Reshaping a minibinder for a bacterial carboxymuconolactone decarboxylase family protein

The target is a bacterial protein of the carboxymuconolactone decarboxylase family. Its site is a mostly helical surface that mixes nonpolar and charged side chains.

Target sequence: MPTQKLPIPFQQFTQRFPEAHAAYERLGEACHASGPLQAKTRELVQLGMAIGIRSEGAVHAHVRKALEAGASPEEIRHAVLLGLPTLGWPTTVAAFTWIGDILKSRPKPHTKKRVRV

The binder, a helical miniprotein of 65 residues, starts as: SYDFSNPDVMENMLDMFNFILERVSNEALSVGLSEEDKEFLRQLREAYEAGDEARMRELIKAVFQ

Structure prediction before any mutation:
Amino acid sequence: MPTQKLPIPFQQFTQRFPEAHAAYERLGEACHASGPLQAKTRELVQLGMAIGIRSEGAVHAHVRKALEAGASPEEIRHAVLLGLPTLGWPTTVAAFTWIGDILKSRPKPHTKKRVRV
Amino acid sequence: SYDFSNPDVMENMLDMFNFILERVSNEALSVGLSEEDKEFLRQLREAYEAGDEARMRELIKAVFQ
């Protein structure tokens, strides 16, 4: 199984290994294009996988992508809850904390600092 | 263990328990839990149904800190 506890050296990886990064990106695009799941469903499925391997960074990434694809915070919380019977309380509590890192950092209309349109 | 000096930690846990308790019975949640954890859930739901957030915060802190 891949080790998912490493720090987030992704920018360093992409700068040092641009050819591997490009191949990795092409694989992701191919997997996304190969099936009928719409983007929101796909990102919620991948969120579940990220929780299962306890990868905090992957959880953060798929929460962001799920939001971009139109998932509500409540749908994201429900996706985490679905794992409780399989993954247990410790993993599920951690996952709730990890999604909270993203859901709380999302800008609200009244939190913009400088300019309103 | 969780660091409750960061207020976001408790808020995330309150959001979690509010979401879960609204949707899942203690009978279902208790499957496979120790008697201690079942008692925690019983007390937590009692506080939740009473709207007693201060009591919920105390119970959560006692278990997860």
């Amino acid at each position: 199984m891949p080790t998912q506890k490493l720090p987030i050296p992704f920018q360093q990886f992409t700068q040092r290994f641009p050819e591997a990064h490009a191949a990795y990106e092409r694989l992701g695009e191919a997997c996304h294009a190969s099936g009928p799941l719409q983007a929101k469903t796909r990102e919620l499925v991948q969120l579940g996988m990220a929780i299962g391997i306890r990868s905090e960074g992957a959880v953060h990434a798929h929460v962001r992508k799920a939001l971009e694809a139109g998932a509500s915070p409540e749908e994201i919380r429900h996706a985490v809850l679905l794992g409780l019977p399989t993954l247990g309380w410790p993993t599920t509590v951690a996952a709730f904390t990890w999604i909270g890192d993203i859901l709380k950092s999302r800008p609200k209309p009244h939190t913009k600092k400088r300019v309103r349109v | 263990s969780y660091d409750f000096s960061n207020p976001d930690v408790m808020e995330n846990m309150l959001d979690m328990f509010n979401f879960i308790l609204e949707r899942v019975s203690n009978e279902a949640l208790s499957v496979g839990l120790s008697e201690e954890d079942k008692e925690f859930l019983r007390q937590l739901r009692e506080a939740y149904e009473a709207g007693d957030e201060a009591r919920m915060r105390e119970l959560i802190k006692a278990v997860f800190q």

In the starting model, the binder's first helix lies across target L81, W89, V93 and F96, reaching E74, R77 and H78 at one end and K104 at the other. All structures and binding effects here come from computation, not experiment. Each mutant is compared with the parent sequence, meaning the best design so far, and every substitution is in the binder.

What does R23Q do on the first helix? It comes out far behind in the prediction. The parent's R23 forms a salt bridge with target E74, while the mutant cannot be placed on the target with confidence. Glutamine is shorter and neutral, so the lost charge pairing is the likely cause.

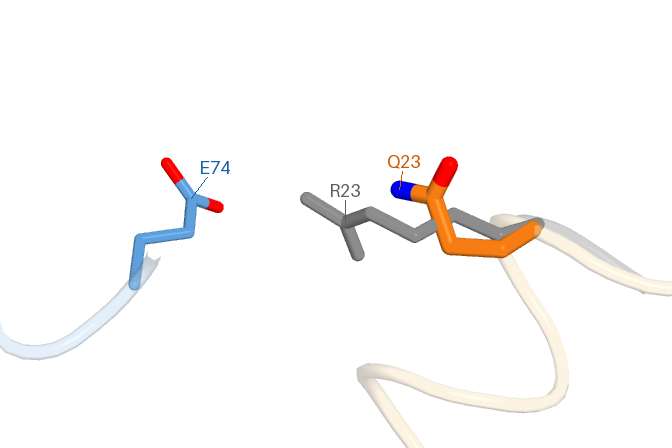
R23Q near target E74, with the mutant laid onto the parent's pose; in the close-ups, old side chains are gray, new ones orange and target residues blue. Throughout, dashed lines are the polar contacts of just the one model drawn; the text goes by what most predictions agree on, which may be fewer bonds.

How does N12Q, earlier in the same helix, fare? This mutant comes out ahead in the prediction and becomes the parent sequence. N12 only grazes target T97, G100 and K104. Q12 packs against T97 and G100 and hydrogen bonds to D101 and the backbone of T97, while binder I20 picks up target F96. An extra methylene apparently brings the amide within reach of its partners.

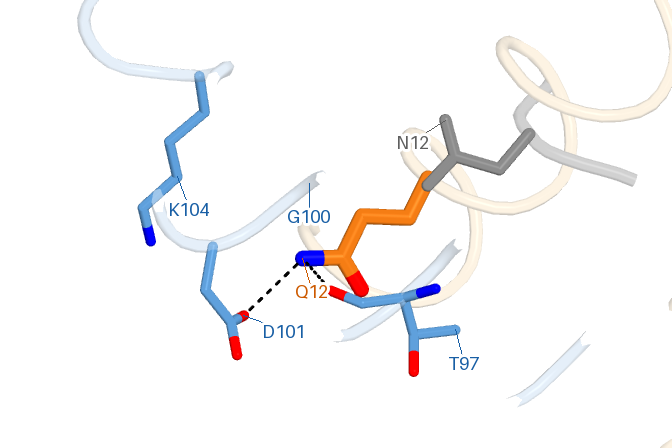
N12Q beside target T97, G100, D101 and K104.

What about M13Y/N18A/L29D? The combination falls far behind, with no dependable predicted pose. In the parent, M13 brushes target V93, N18 has no lasting contact, and L29, in the second helix, rests on target W89. Putting a charge against that indole is a plausible problem, but the substitutions cannot be judged separately.

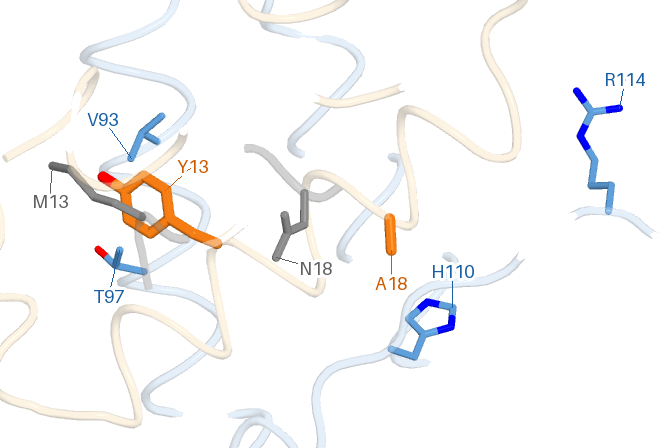
M13Y and N18A, with target V93, T97, H110 and R114.

Does F64I matter, out in the fourth helix? The prediction puts it behind the parent. F64 packs against target V93, whereas I64 makes no consistent contact. The shorter, branched side chain probably cannot span the gap.

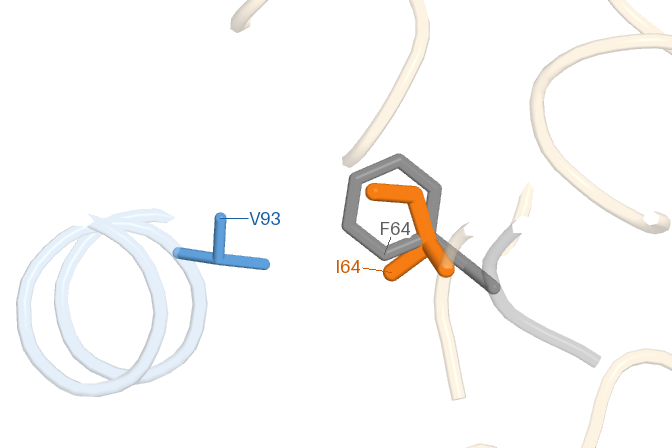
F64I near target V93.

And L33I, in a binder loop? It also comes out behind. Both leucine and isoleucine only skim target W89, so the contacts leave this result unexplained.

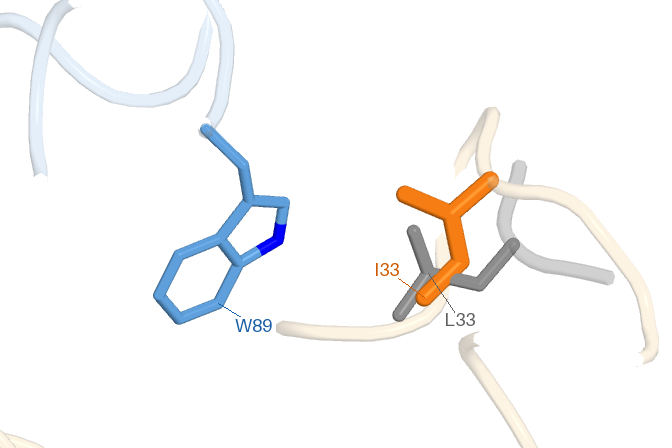
L33I near target W89.

What happens with I20V in the first helix? Predicted binding drops far behind that of the parent. I20 sits against target L81, W89 and F96, but valine loses F96 and only grazes the others. Removing a single carbon seems to leave this hydrophobic patch underfilled.

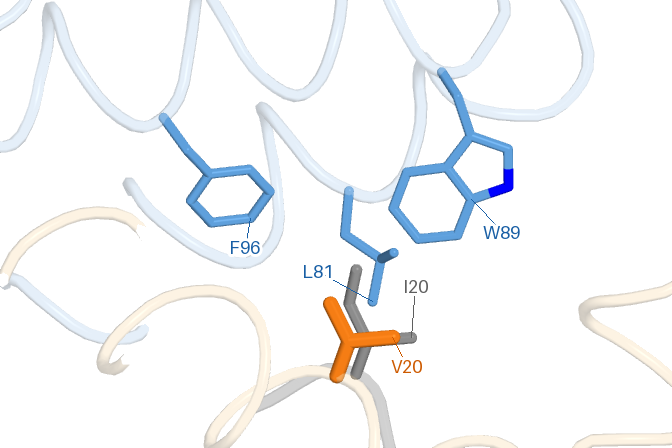
I20V among target L81, W89 and F96.

How about F19W next door? It comes out about level in the prediction and is not kept. F19 lies against target R77, H78 and L81. Tryptophan retains these, adds packing with E74, F96 and P107, and hydrogen bonds to E74. The pose shifts, and binder D15 meets target R106 and P107. A larger ring evidently fits, though the extra contacts bring no clear gain.

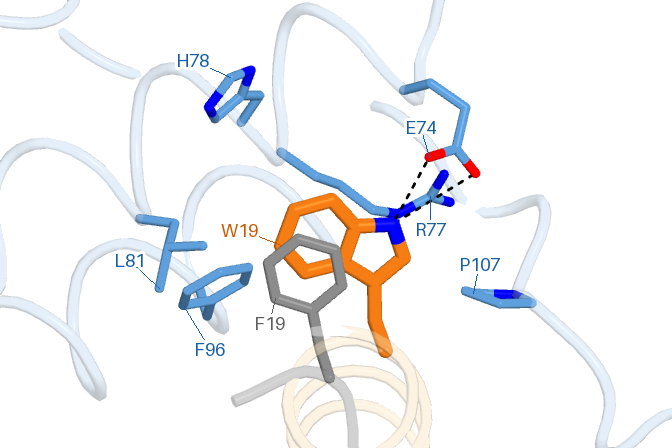
F19W with target E74, R77, H78, L81, F96 and P107.

Does A28E, in the second helix, change anything? It comes out ahead in the prediction and joins N12Q in the parent sequence. Neither alanine nor glutamate keeps any contact with the target. An effect on the binder's own helix or overall charge is possible, but the interface offers no explanation.

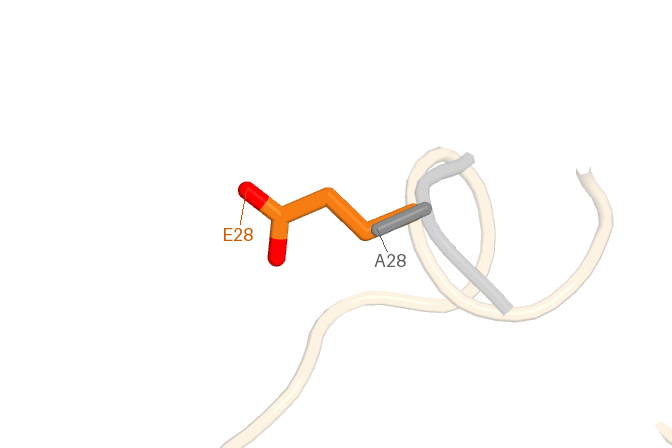
A28E, with no target residue close enough to draw.

Where does F19V/E22D/E53Q land? Far behind in the prediction, and without a reliable pose. By now the parent's F19 packs against target E74, R77, H78, L81 and F96. Its helix neighbor E22 only brushes target H110, and E53, in the fourth helix, has no regular partner. Losing the ring is the natural suspect, although this mutant does not isolate it.

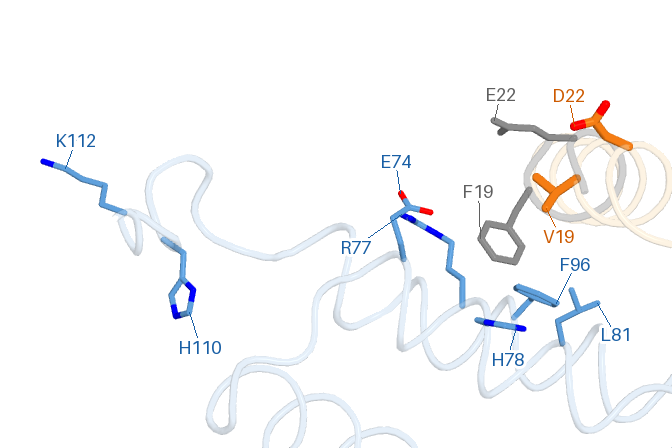
F19V and E22D, with target E74, R77, H78, L81, F96, H110 and K112.

What does I20L do? This mutant trails far behind in the prediction. Where isoleucine nestles against target L81, W89 and F96, leucine yields no trustworthy arrangement of the complex. The two are isomers that branch at different carbons, which suggests that shape matters here as well as size.

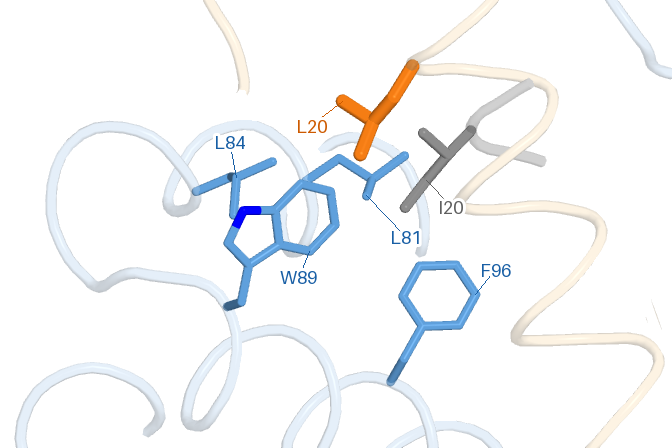
I20L with target L81, L84, W89 and F96.

And M16L, one helical turn away? It too comes out far behind, and its predicted position on the target is uncertain. M16 lies against target V93 and F96. Methionine is slender and flexible, and may settle into a space that forked leucine cannot.

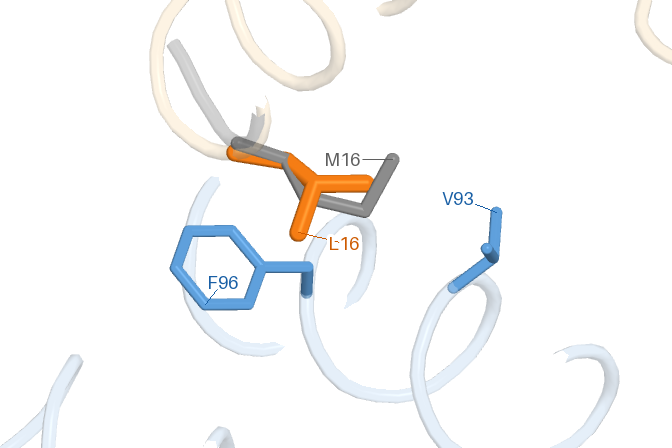
M16L beside target V93 and F96.

How does Y2R/E22D/E53D turn out? The prediction leaves it far behind. In the opening loop, Y2 packs against target V93 and hydrogen bonds to the backbone of A94. In a shifted pose, R2 instead forms salt bridges with target E56 and D101, and both packs against and hydrogen bonds to T97. D22 trades a faint touch on target H110 for packing with K112 and a backbone hydrogen bond to R116, while position 53 stays out of contact. The new polar contacts may not repay the loss of tyrosine, but no single substitution can be blamed.

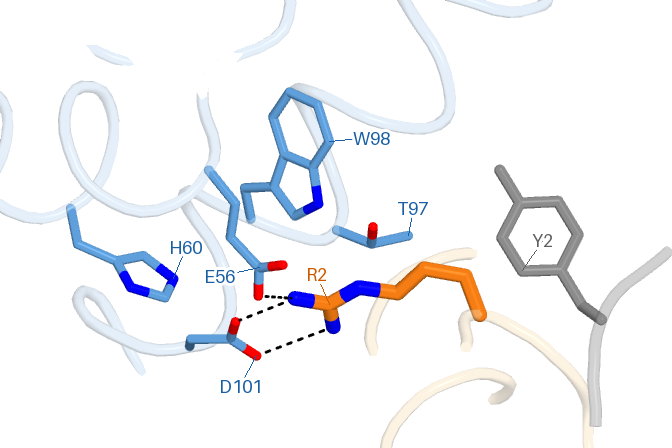
Y2R with target E56, H60, T97, W98 and D101, with the old binder laid onto the new pose.

What comes of D8L, early in the first helix? It ends up far behind in the prediction. D8 forms a salt bridge with target K104. Leucine still packs against that lysine but cannot pair with its charge, and nonpolar contact appears to be a poor replacement.

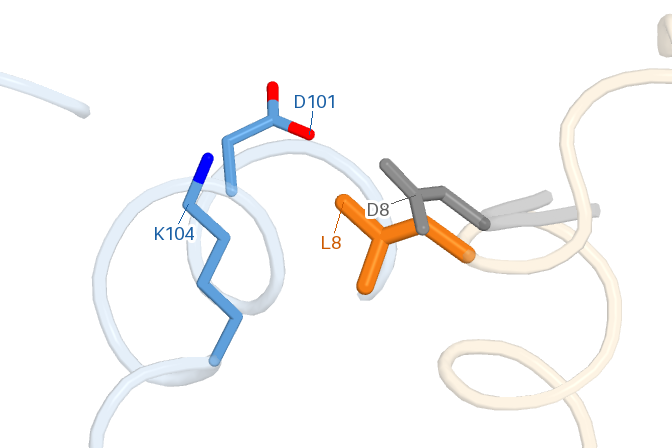
D8L near target D101 and K104.

What about M13F/N18Y/N26V? Together they come out ahead in the prediction, and all are carried into the parent sequence. M13 hardly reaches target V93, whereas F13 packs against V93 and T97. Positions 18 and 26, the latter in the second helix, have no stable target contact before or after. Binder Y2 loses its hydrogen bond to A94, and F64 loses its packing on V93. The new ring at 13 is the most visible explanation, but it is never tested alone.

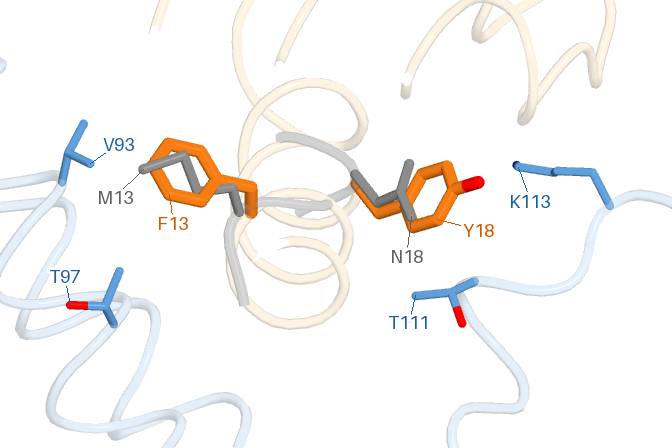
M13F and N18Y, with target V93, T97, T111 and K113.

Does V63A, in the fourth helix, make a difference? The prediction has it roughly even, so the parent stays. Neither side chain engages the target. Neighboring F64 regains its packing against target V93, without a clear benefit.

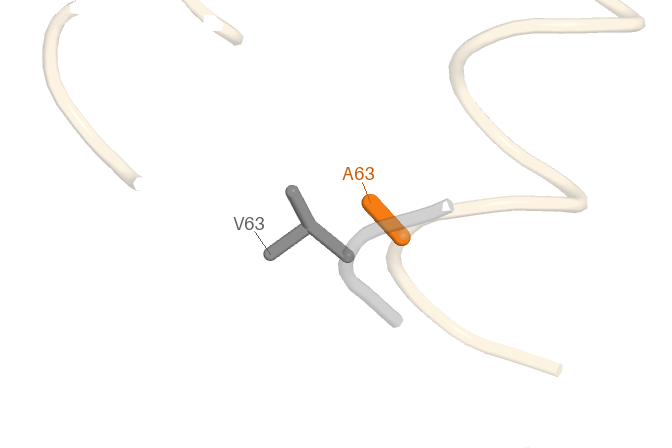
V63A, with no target residue near enough to show.

How does I20L fare in this newer parent? It comes out behind in the prediction, though less severely than before. Leucine now packs against target L81, W89 and F96, just as isoleucine does. Binder L29 also gains a backbone hydrogen bond to W89, and F64 packs against V93. The contacts do not account for the deficit, but a subtler preference for isoleucine's shape would fit both attempts.

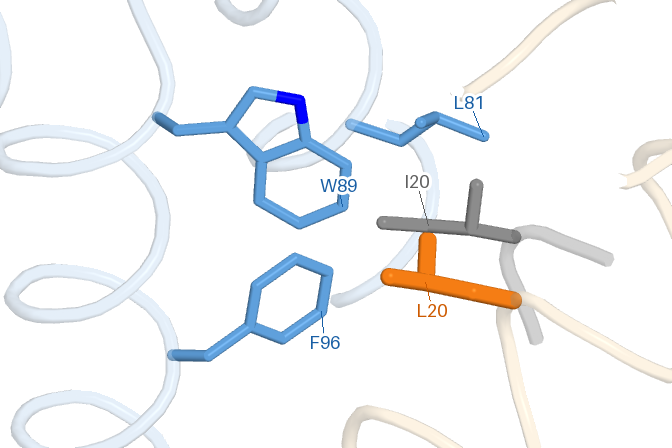
I20L against target L81, W89 and F96.

What does F19L do? It falls far behind, and the prediction settles on no convincing pose. F19 spreads across target E74, R77, H78, L81 and F96. Since tryptophan is tolerated here and leucine is not, this surface seems to need a broad aromatic face. The earlier mutant containing F19V fits that reading.

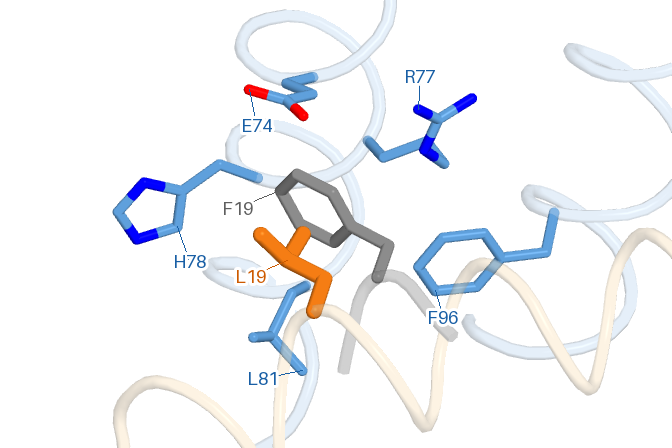
F19L with target E74, R77, H78, L81 and F96.

And Y18M, just before it in the helix? It about ties the parent in the prediction and is set aside. Y18 has no persistent target contact, while M18 packs against target R106 in a shifted pose. Binder F19 also reaches target P107, and R23 reaches H110. The tie suggests that tyrosine is not specifically needed here.

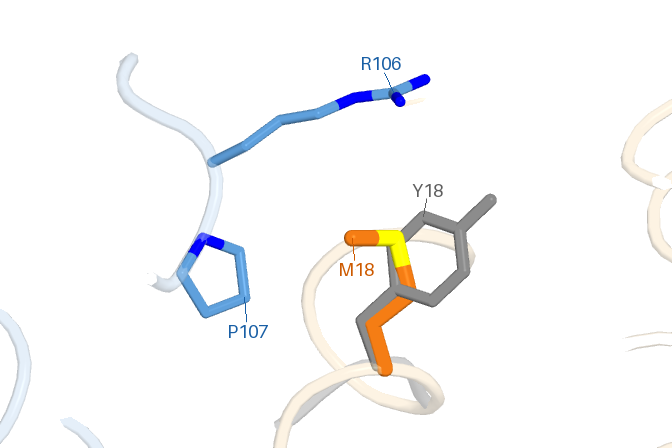
Y18M near target R106 and P107, with the old binder laid onto the new pose.

What happens with F64W? Predicted binding is little changed, and the parent is retained. In this parent F64 only grazes target V93, and tryptophan packs against it more fully. Taken with F64I, this suggests that either aromatic ring serves better than isoleucine, while closer packing on V93 adds little.

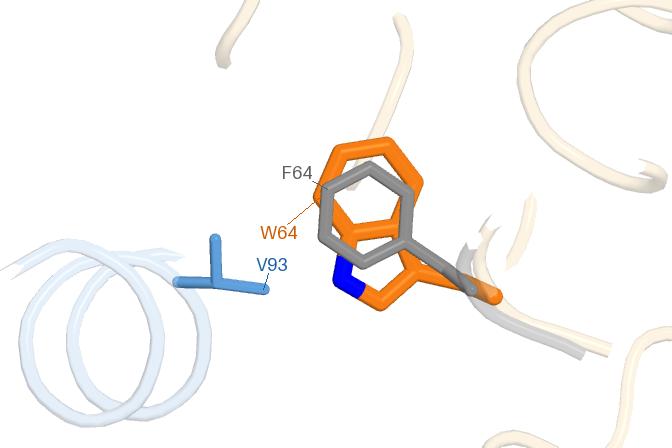
F64W beside target V93.

The best design overall carries N12Q/M13F/N18Y/N26V/A28E. It comes out far ahead of the starting binder in the prediction, with a confidently modelled interface.

Final sequence: SYDFSNPDVMEQFLDMFYFILERVSVEELSVGLSEEDKEFLRQLREAYEAGDEARMRELIKAVFQ

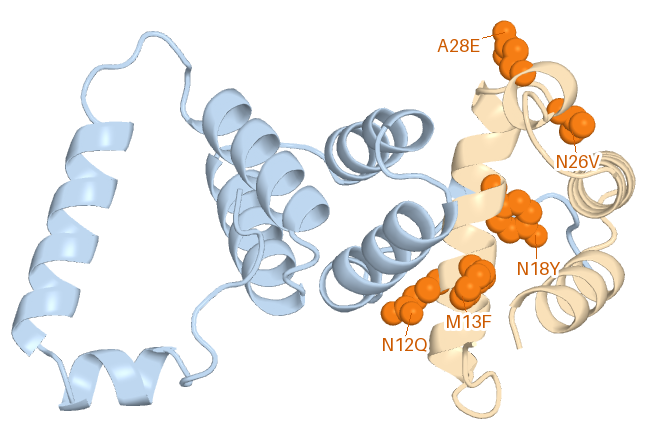
The whole final complex, with the target pale blue, the binder pale orange and side chains that differ from the start as orange spheres.

So what does this target want? The predictions favor a first helix that presents closely fitted hydrophobic side chains: flexible methionine at 16 against target V93 and F96, an aromatic ring at 19 over R77, H78 and L81, and isoleucine at 20 against L81, W89 and F96. Binder F17 and L29 cover W89, while Y2 and F13 cover V93, though their individual contributions are not isolated.

Around that core, the predictions favor arginine at 23 to pair with target E74, and glutamine at 12 to reach T97 and D101. They also prefer aspartate to leucine at 8, although in the final model the salt bridge at that end joins binder E11 to target K108. Glutamate at 28 is favored without touching the target. Binder E22 sits near the like-charged E74, a possible repulsion that no mutant tests alone.

The changes to avoid, by these predictions, are leucine at 16, 19 or 20, valine at 20, isoleucine at 33 or 64, and loss of charge at 8 or 23. Even swaps between similar nonpolar residues can be costly here, and extra contacts do not by themselves mean better predicted binding.